FosA from Actinomycetes is a glutathione transferase, of a family known for inactivating the antibiotic fosfomycin. The site considered here combines helices, strands and loops, with hydrophobic side chains lying among polar and charged ones.

Target sequence: MPSLPGVDHIALTVVDVEKSSAFYATLLGIQPSSTMNDGAFLRKKFTLAGGLGLGLTEHQPSEGADPFNEQNPGLDHVGFSVAEISQLEQWASHLESMGVLHSGLVDASYGTVLSFKDPDGIALEFFTPSTPA

The starting design is a helical minibinder of 91 residues: GSSGESVTIEEVKKLAVEVRKKPGDKELAEELMRKFAKLGEQLKLPGNNLSKEFNLKYIKFNFRGRSNESIGEILYRQLNGIERFLKEQQQ

All structures and binding outcomes here are computer predictions, based on a model's assessment of the interface rather than on measurement. Each candidate is made from, and compared with, the best design so far, called the reference. Replacements are always in the binder.

## Candidate 1

N48→L in a loop, F54→Y in helix 3 and Q78→Y in helix 4 together weaken the modelled interaction. Two amides give way to more hydrophobic groups, and a ring gains a hydroxyl. Neither this candidate nor the starting design can be placed reliably on the target, so contacts cannot explain the difference.

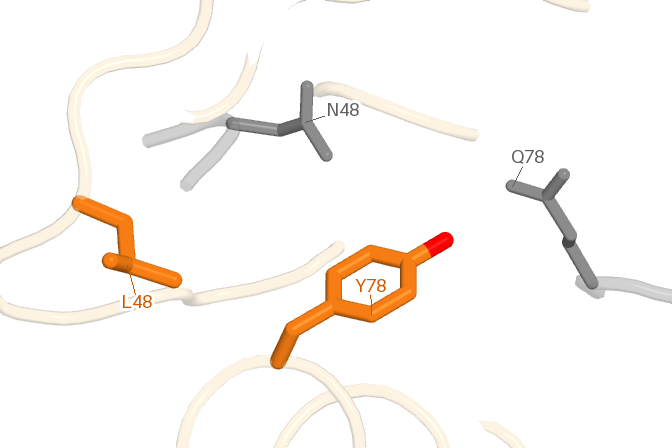
Q78→Y and N48→L, with old side chains gray and new ones orange; target residues, otherwise blue, are too distant to appear. These views use one predicted model apiece and draw its polar contacts as dashes; only those that persist from model to model count as bonds in the text.

## Candidate 2

With F54→Y and L75→P, the modelled interaction gets weaker. Proline lacks the backbone hydrogen-bond donor that a helix uses, so it may distort helix 4, although the binding geometry remains too uncertain to blame either replacement.

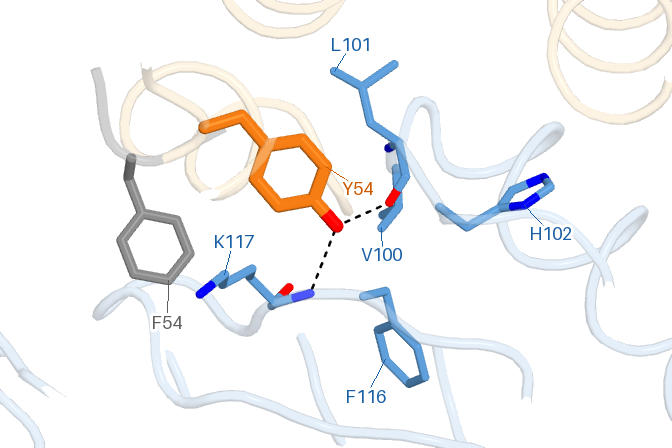
F54→Y beside target V100, L101, H102, F116 and K117.

## Candidate 3

F36→I in helix 2, N49→F in the following loop and G81→K in helix 4 give a weaker modelled interaction. The set removes one ring, adds another and puts a long, charged side chain in place of glycine. No dependable complex shows which change matters.

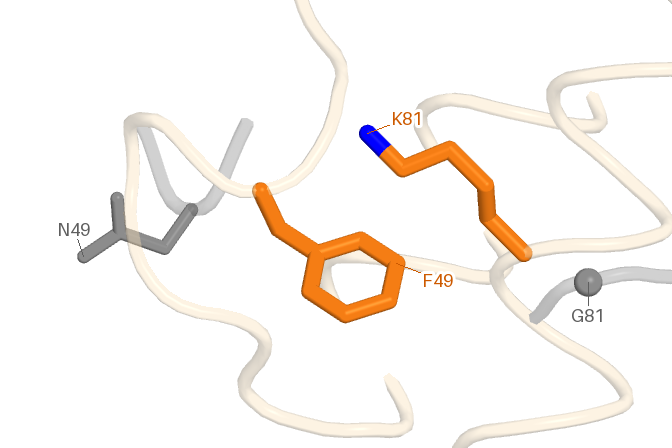
N49→F and G81→K, with no target residue near enough to draw.

## Candidate 4

Pairing N62→T in helix 3 with Q78→F weakens the predicted interaction. Both positions lose an amide that can donate and accept hydrogen bonds, but with the binder's placement unresolved, no particular bond can be called lost.

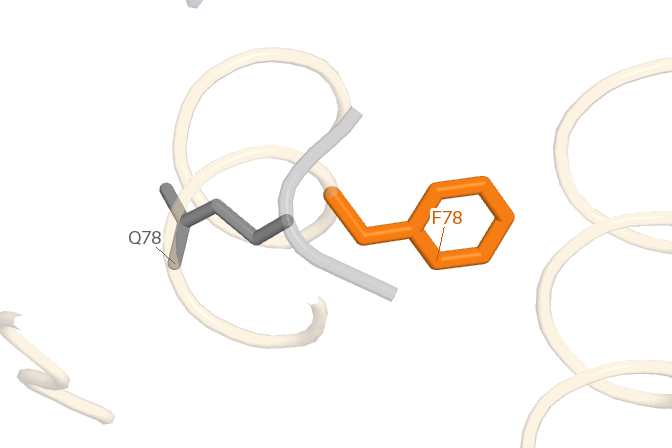
Q78→F, with no target residue within drawing range.

## Candidate 5

F54→S and I59→M, both in helix 3, leave the modelled interaction about as strong as before. A ring becomes a small polar group, and a branched side chain becomes a flexible one. The binder still has no well-defined position, and neither replacement is kept.

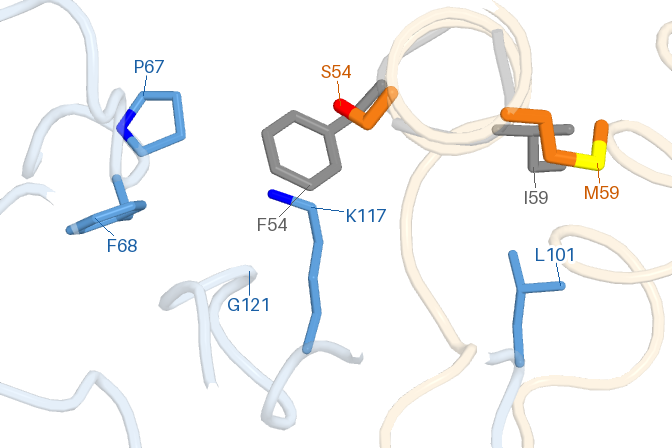
F54→S and I59→M with target P67, F68, L101, K117 and G121.

## Candidate 6

The modelled interaction weakens with N49→D, I82→Y and F85→D. Two negative charges are added, and helix 4 becomes less hydrophobic at positions 82 and 85. That could impair packing, though the complex is too uncertain to show it.

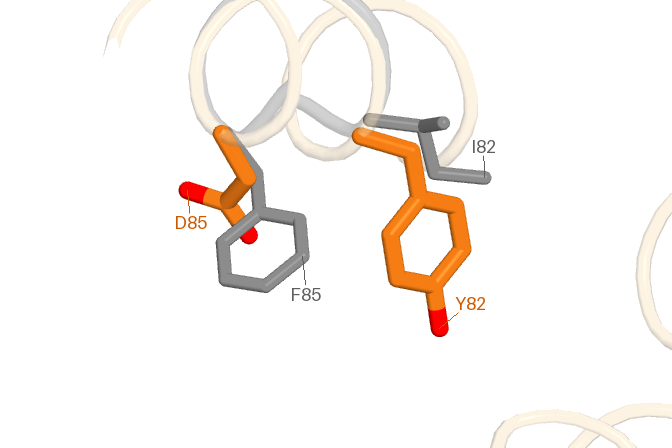
F85→D and I82→Y, without any target residue close enough to show.

## Candidate 7

Combining F54→G with F85→D makes the predicted interaction weaker. Two aromatic side chains are exchanged for residues less suited to helices, a plausible cost that no reliable contacts are available to confirm. The starting design remains the reference.

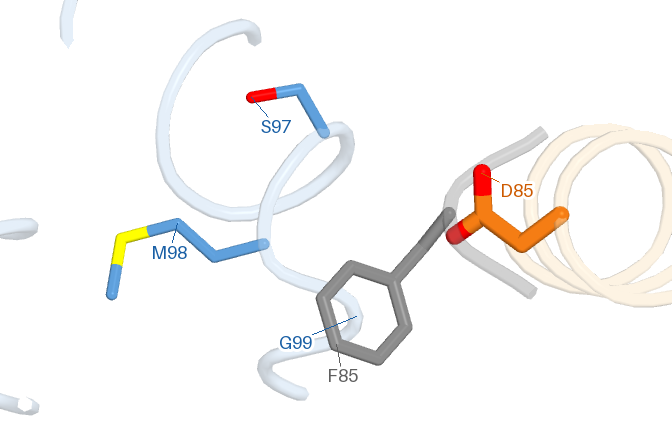
F85→D near target S97, M98 and G99.

## Candidate 8

With F61→K in helix 3 and Q78→N in helix 4, the modelled interaction gets much stronger. This candidate becomes the reference, and both replacements are carried forward.

The binder now adopts a well-defined position. Its K61 forms a salt bridge with target E70, which phenylalanine could not do. Its N78 rests against target L101 and hydrogen-bonds to the backbone of target H102. Asparagine is one methylene shorter than glutamine and may hold the amide at a better distance from that backbone. Since the two replacements arrive together, their shares of the gain are unknown.

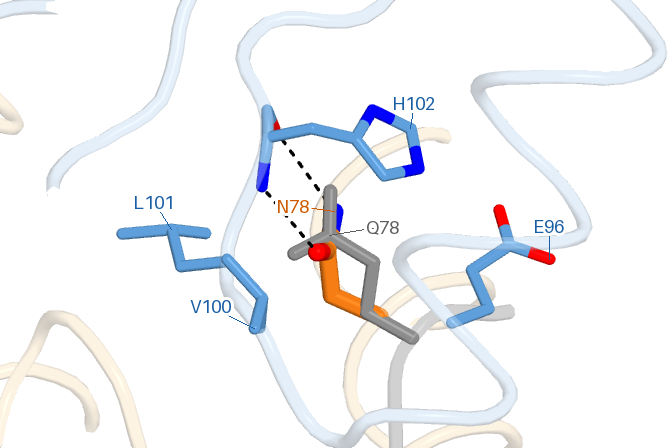
Q78→N among target E96, V100, L101 and H102.

## Candidate 9

Y58→W and K60→P in helix 3 make little difference to the modelled interaction, and the reference stands.

Binder Y58 lies against target L101, F116 and K117 and hydrogen-bonds to the backbone of S115 and F116. Tryptophan loses those bonds but spreads across target L101, H102, S103, S115 and K117, so broader contact may compensate. Meanwhile, target L101 gains binder L50 as a partner and loses binder I59. Position 60 has no lasting contact with the target as either lysine or proline.

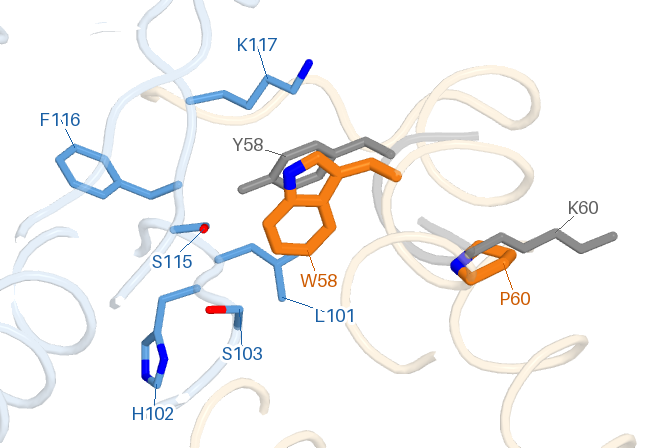
Y58→W and K60→P with target L101 to S103 and S115 to K117.

## Candidate 10

A weaker modelled interaction follows from N62→Q and R66→S. Binder position 62 meets target S103 with either amide. In the loop after helix 3, binder R66 hydrogen-bonds to the backbone of that same serine, whereas the much shorter S66 makes no persistent contact. Loss of this bond is a likely cost, and a new contact between binder I74 and target S103 does not make up the difference.

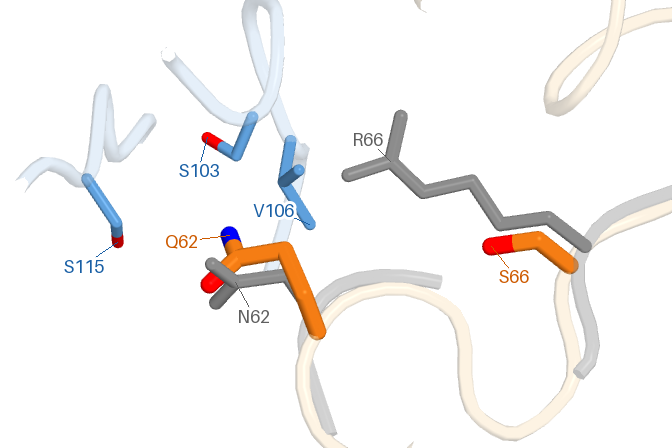
N62→Q and R66→S beside target S103, V106 and S115.

## Candidate 11

R77→H and I82→Y, both in helix 4, weaken the modelled interaction. Binder R77 forms salt bridges with target E89 and E96, while histidine, shorter and mostly uncharged, only grazes E96. Binder Y82 meets target G99 more fully than isoleucine does, and binder R84 gains a salt bridge to target E96. The net loss suggests that arginine's pairing with both acids outweighs these additions.

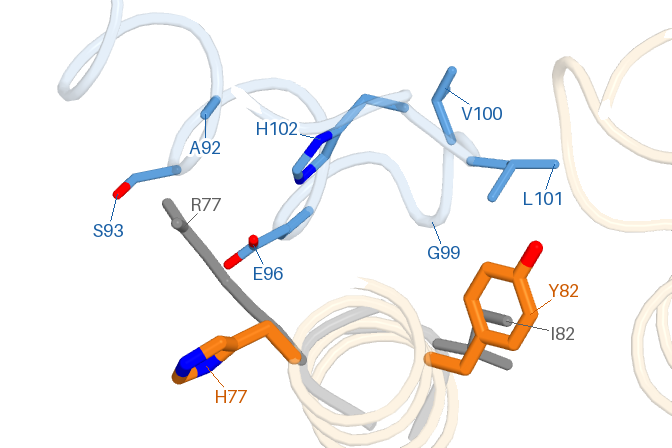
R77→H and I82→Y with target residues including A92, E96, G99 and H102.

## Candidate 12

When G81→N accompanies F85→L, the modelled interaction gets much weaker, and the binder's placement becomes uncertain. In the reference, binder G81 lies just within reach of target E96 and G99, and binder F85 covers target M98 and G99. A side chain at position 81 may obstruct this close approach, while leucine may cover the patch less well than a flat ring.

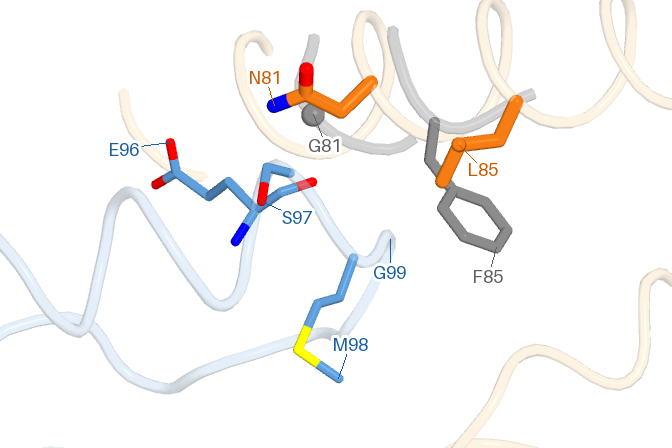
F85→L and G81→N opposite target E96, S97, M98 and G99.

## Candidate 13

L75→D with R77→H sharply weakens the predicted interaction. No reliable binding geometry remains. Histidine again displaces the arginine that pairs with target E89 and E96. Binder L75 makes only marginal contact with target L101, but a charge at this hydrophobic position could disturb the binder's own packing. That might explain why the loss exceeds that of candidate 11.

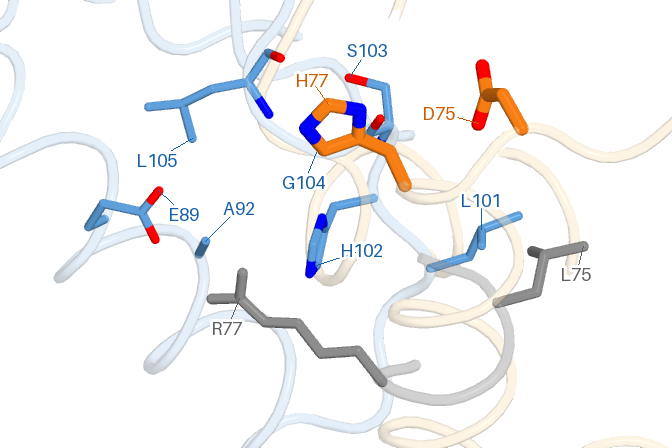
R77→H and L75→D, overlaid on the reference complex near target E89, A92, L101 and H102.

## Candidate 14

The modelled interaction becomes far weaker with F36→Y and G81→N, and the complex is again poorly defined. In the reference, binder F36 contacts target L101, a nonpolar partner that offers an added hydroxyl no side-chain hydrogen bond. Both candidates containing G81→N suffer large losses, which casts suspicion on it, although it is never tested alone.

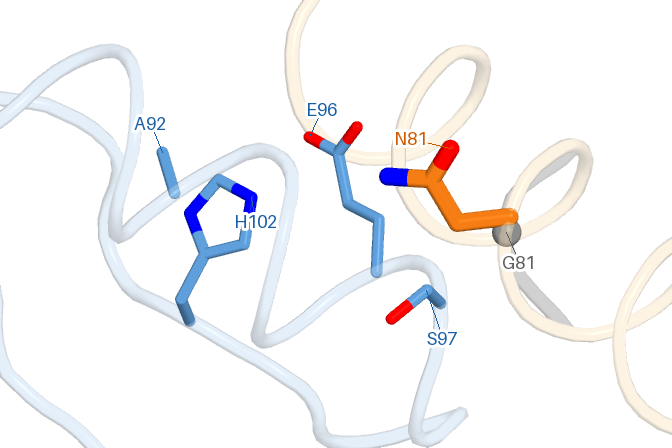
G81→N, overlaid on the reference complex beside target A92, E96, S97 and H102.

## Candidate 15

G47→F, in the loop after helix 2, and I74→T, in helix 4, greatly strengthen the modelled interaction. Both pass into the new reference.

Binder G47 only skims target K117, D118 and P119. Phenylalanine reaches a hydrophobic patch formed by target A22, F23 and M98. At binder position 74, contact shifts from target G104 to S103. Elsewhere, binder L50 gains contact with target K117, binder N55 hydrogen-bonds to that lysine, and binder R77 meets target H102, while binder Y58 loses its bond to the backbone of target S115. Burial of the new ring is an attractive explanation, but its effect cannot be separated from that of T74.

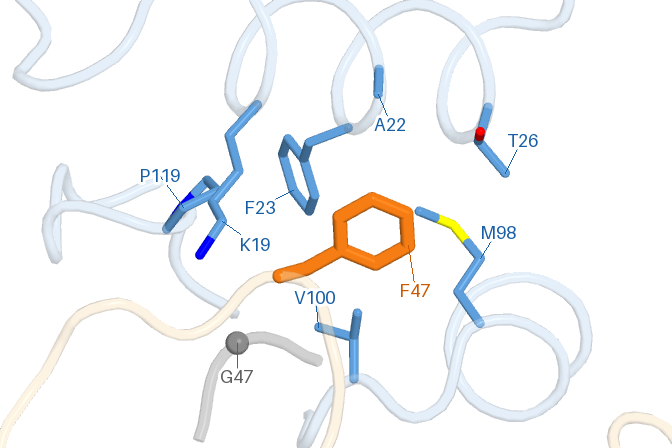
G47→F with target K19, A22, F23, T26, M98, V100 and P119.

## Candidate 16

Together, N49→Y, F54→H and K61→H make the modelled interaction weaker.

Binder Y49 lies against target K19 and P119 but lacks asparagine's hydrogen bond to K19. Binder F54 fits against target P67, K117 and G121, whereas the more polar histidine only brushes P67, F68 and G121. Binder H61 gives up the salt bridge to target E70. Binder L50 also loses contact with target K117 and D120, and binder N55 loses its bond to K117. The cost may be spread over all these sites.

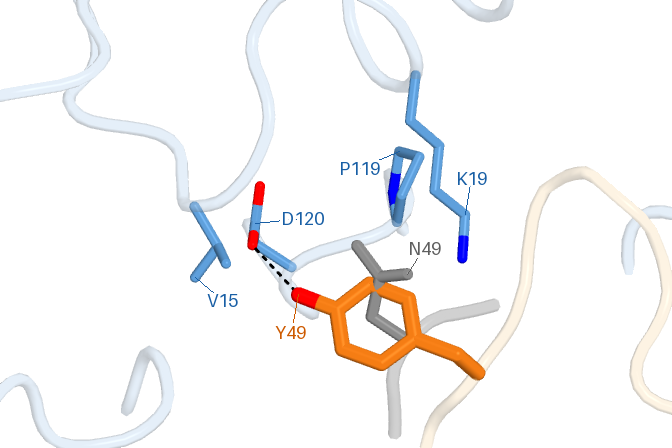
N49→Y near target V15, K19, P119 and D120.

## Candidate 17

N49→Y, R66→F and N78→T produce a much weaker modelled interaction, with no trustworthy placement of the binder. Each original residue supplies a hydrogen bond: N49 to target K19, R66 to the backbone of target S103, and N78 to the backbone of target H102. Phenylalanine has no side-chain donor, and tyrosine and threonine differ from asparagine in reach, so several anchors may fail at once.

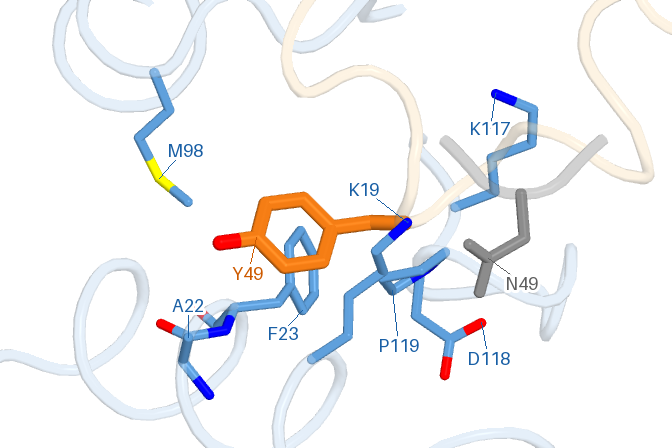
N49→Y, overlaid on the reference complex with target residues including K19, F23 and P119.

## Candidate 18

The modelled interaction gets stronger with G40→L, I59→M and N62→L, and the candidate becomes the reference with all three.

The contacts do not explain the gain. Binder position 59 still meets target L101, position 62 still meets target S103, and position 40 has no sustained target contact before or after. Leucine favors helices more than glycine or asparagine does, so helices 2 and 3 may be steadier, but no single replacement can be credited.

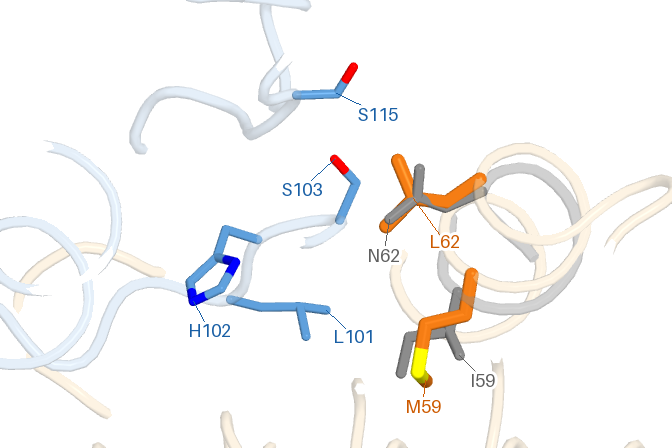
N62→L and I59→M alongside target L101, H102, S103 and S115.

## Candidate 19

M59→W and K61→N leave the modelled interaction far weaker, and neither is kept.

Binder W59 retains contact with target L101, but the short, neutral N61 loses the salt bridge to target E70. Binder L40 and N48 now meet target L101, with N48 bonding to its backbone. At the same time, binder F47 loses target A22, and binder N49 parts from target K19. The bulky indole may shift the interface, compounding the loss of the charge pair.

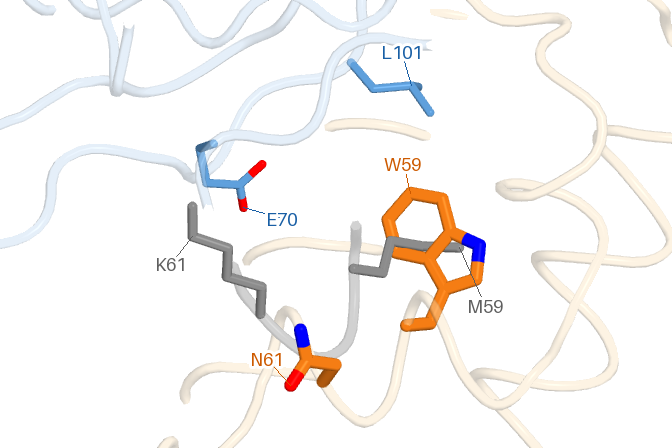
M59→W and K61→N with target E70 and L101.

## The resulting design and its interface

Candidate 18 is the best design overall, with a predicted interaction far stronger than that of the start. It carries G40→L, G47→F, I59→M, F61→K, N62→L, I74→T and Q78→N.

Final sequence: GSSGESVTIEEVKKLAVEVRKKPGDKELAEELMRKFAKLLEQLKLPFNNLSKEFNLKYMKKLFRGRSNESIGETLYRNLNGIERFLKEQQQ

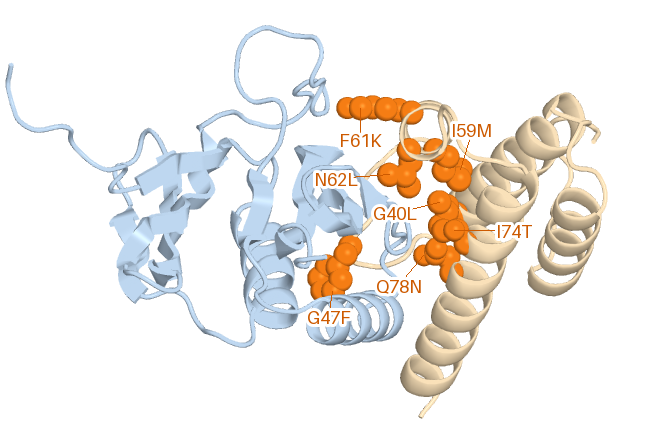
The whole final complex, with the target pale blue, the binder pale orange and side chains that differ from the start as orange spheres.

The predictions favor a binder that surrounds target L101 with nonpolar surface, here from F36, Y58 and M59, and sets aromatic rings on the neighboring patches. Binder F47 covers target A22, F23, M98, V100 and P119, binder F54 meets target P67, K117 and G121, and binder F85 lies over target M98 and G99. Position 58 appears to tolerate tryptophan as well as tyrosine.

They also favor long, positive side chains opposite the target's acids: binder K61 for E70, R77 for E89 and E96, and R84 for E96. Short amides suit binder positions 49, 55 and 78, which bond to target K19, K117 and the H102 backbone respectively, while binder R66 reaches the backbone of target S103.

The changes to avoid, judging from replacements made in combination, are removing the positive side chains at binder positions 61, 66 and 77, exchanging the asparagines at 49 and 78 for rings, enlarging G81, and putting proline or a negative charge in place of L75. Added contacts elsewhere do not reliably make up for a lost salt bridge in the modelled interaction.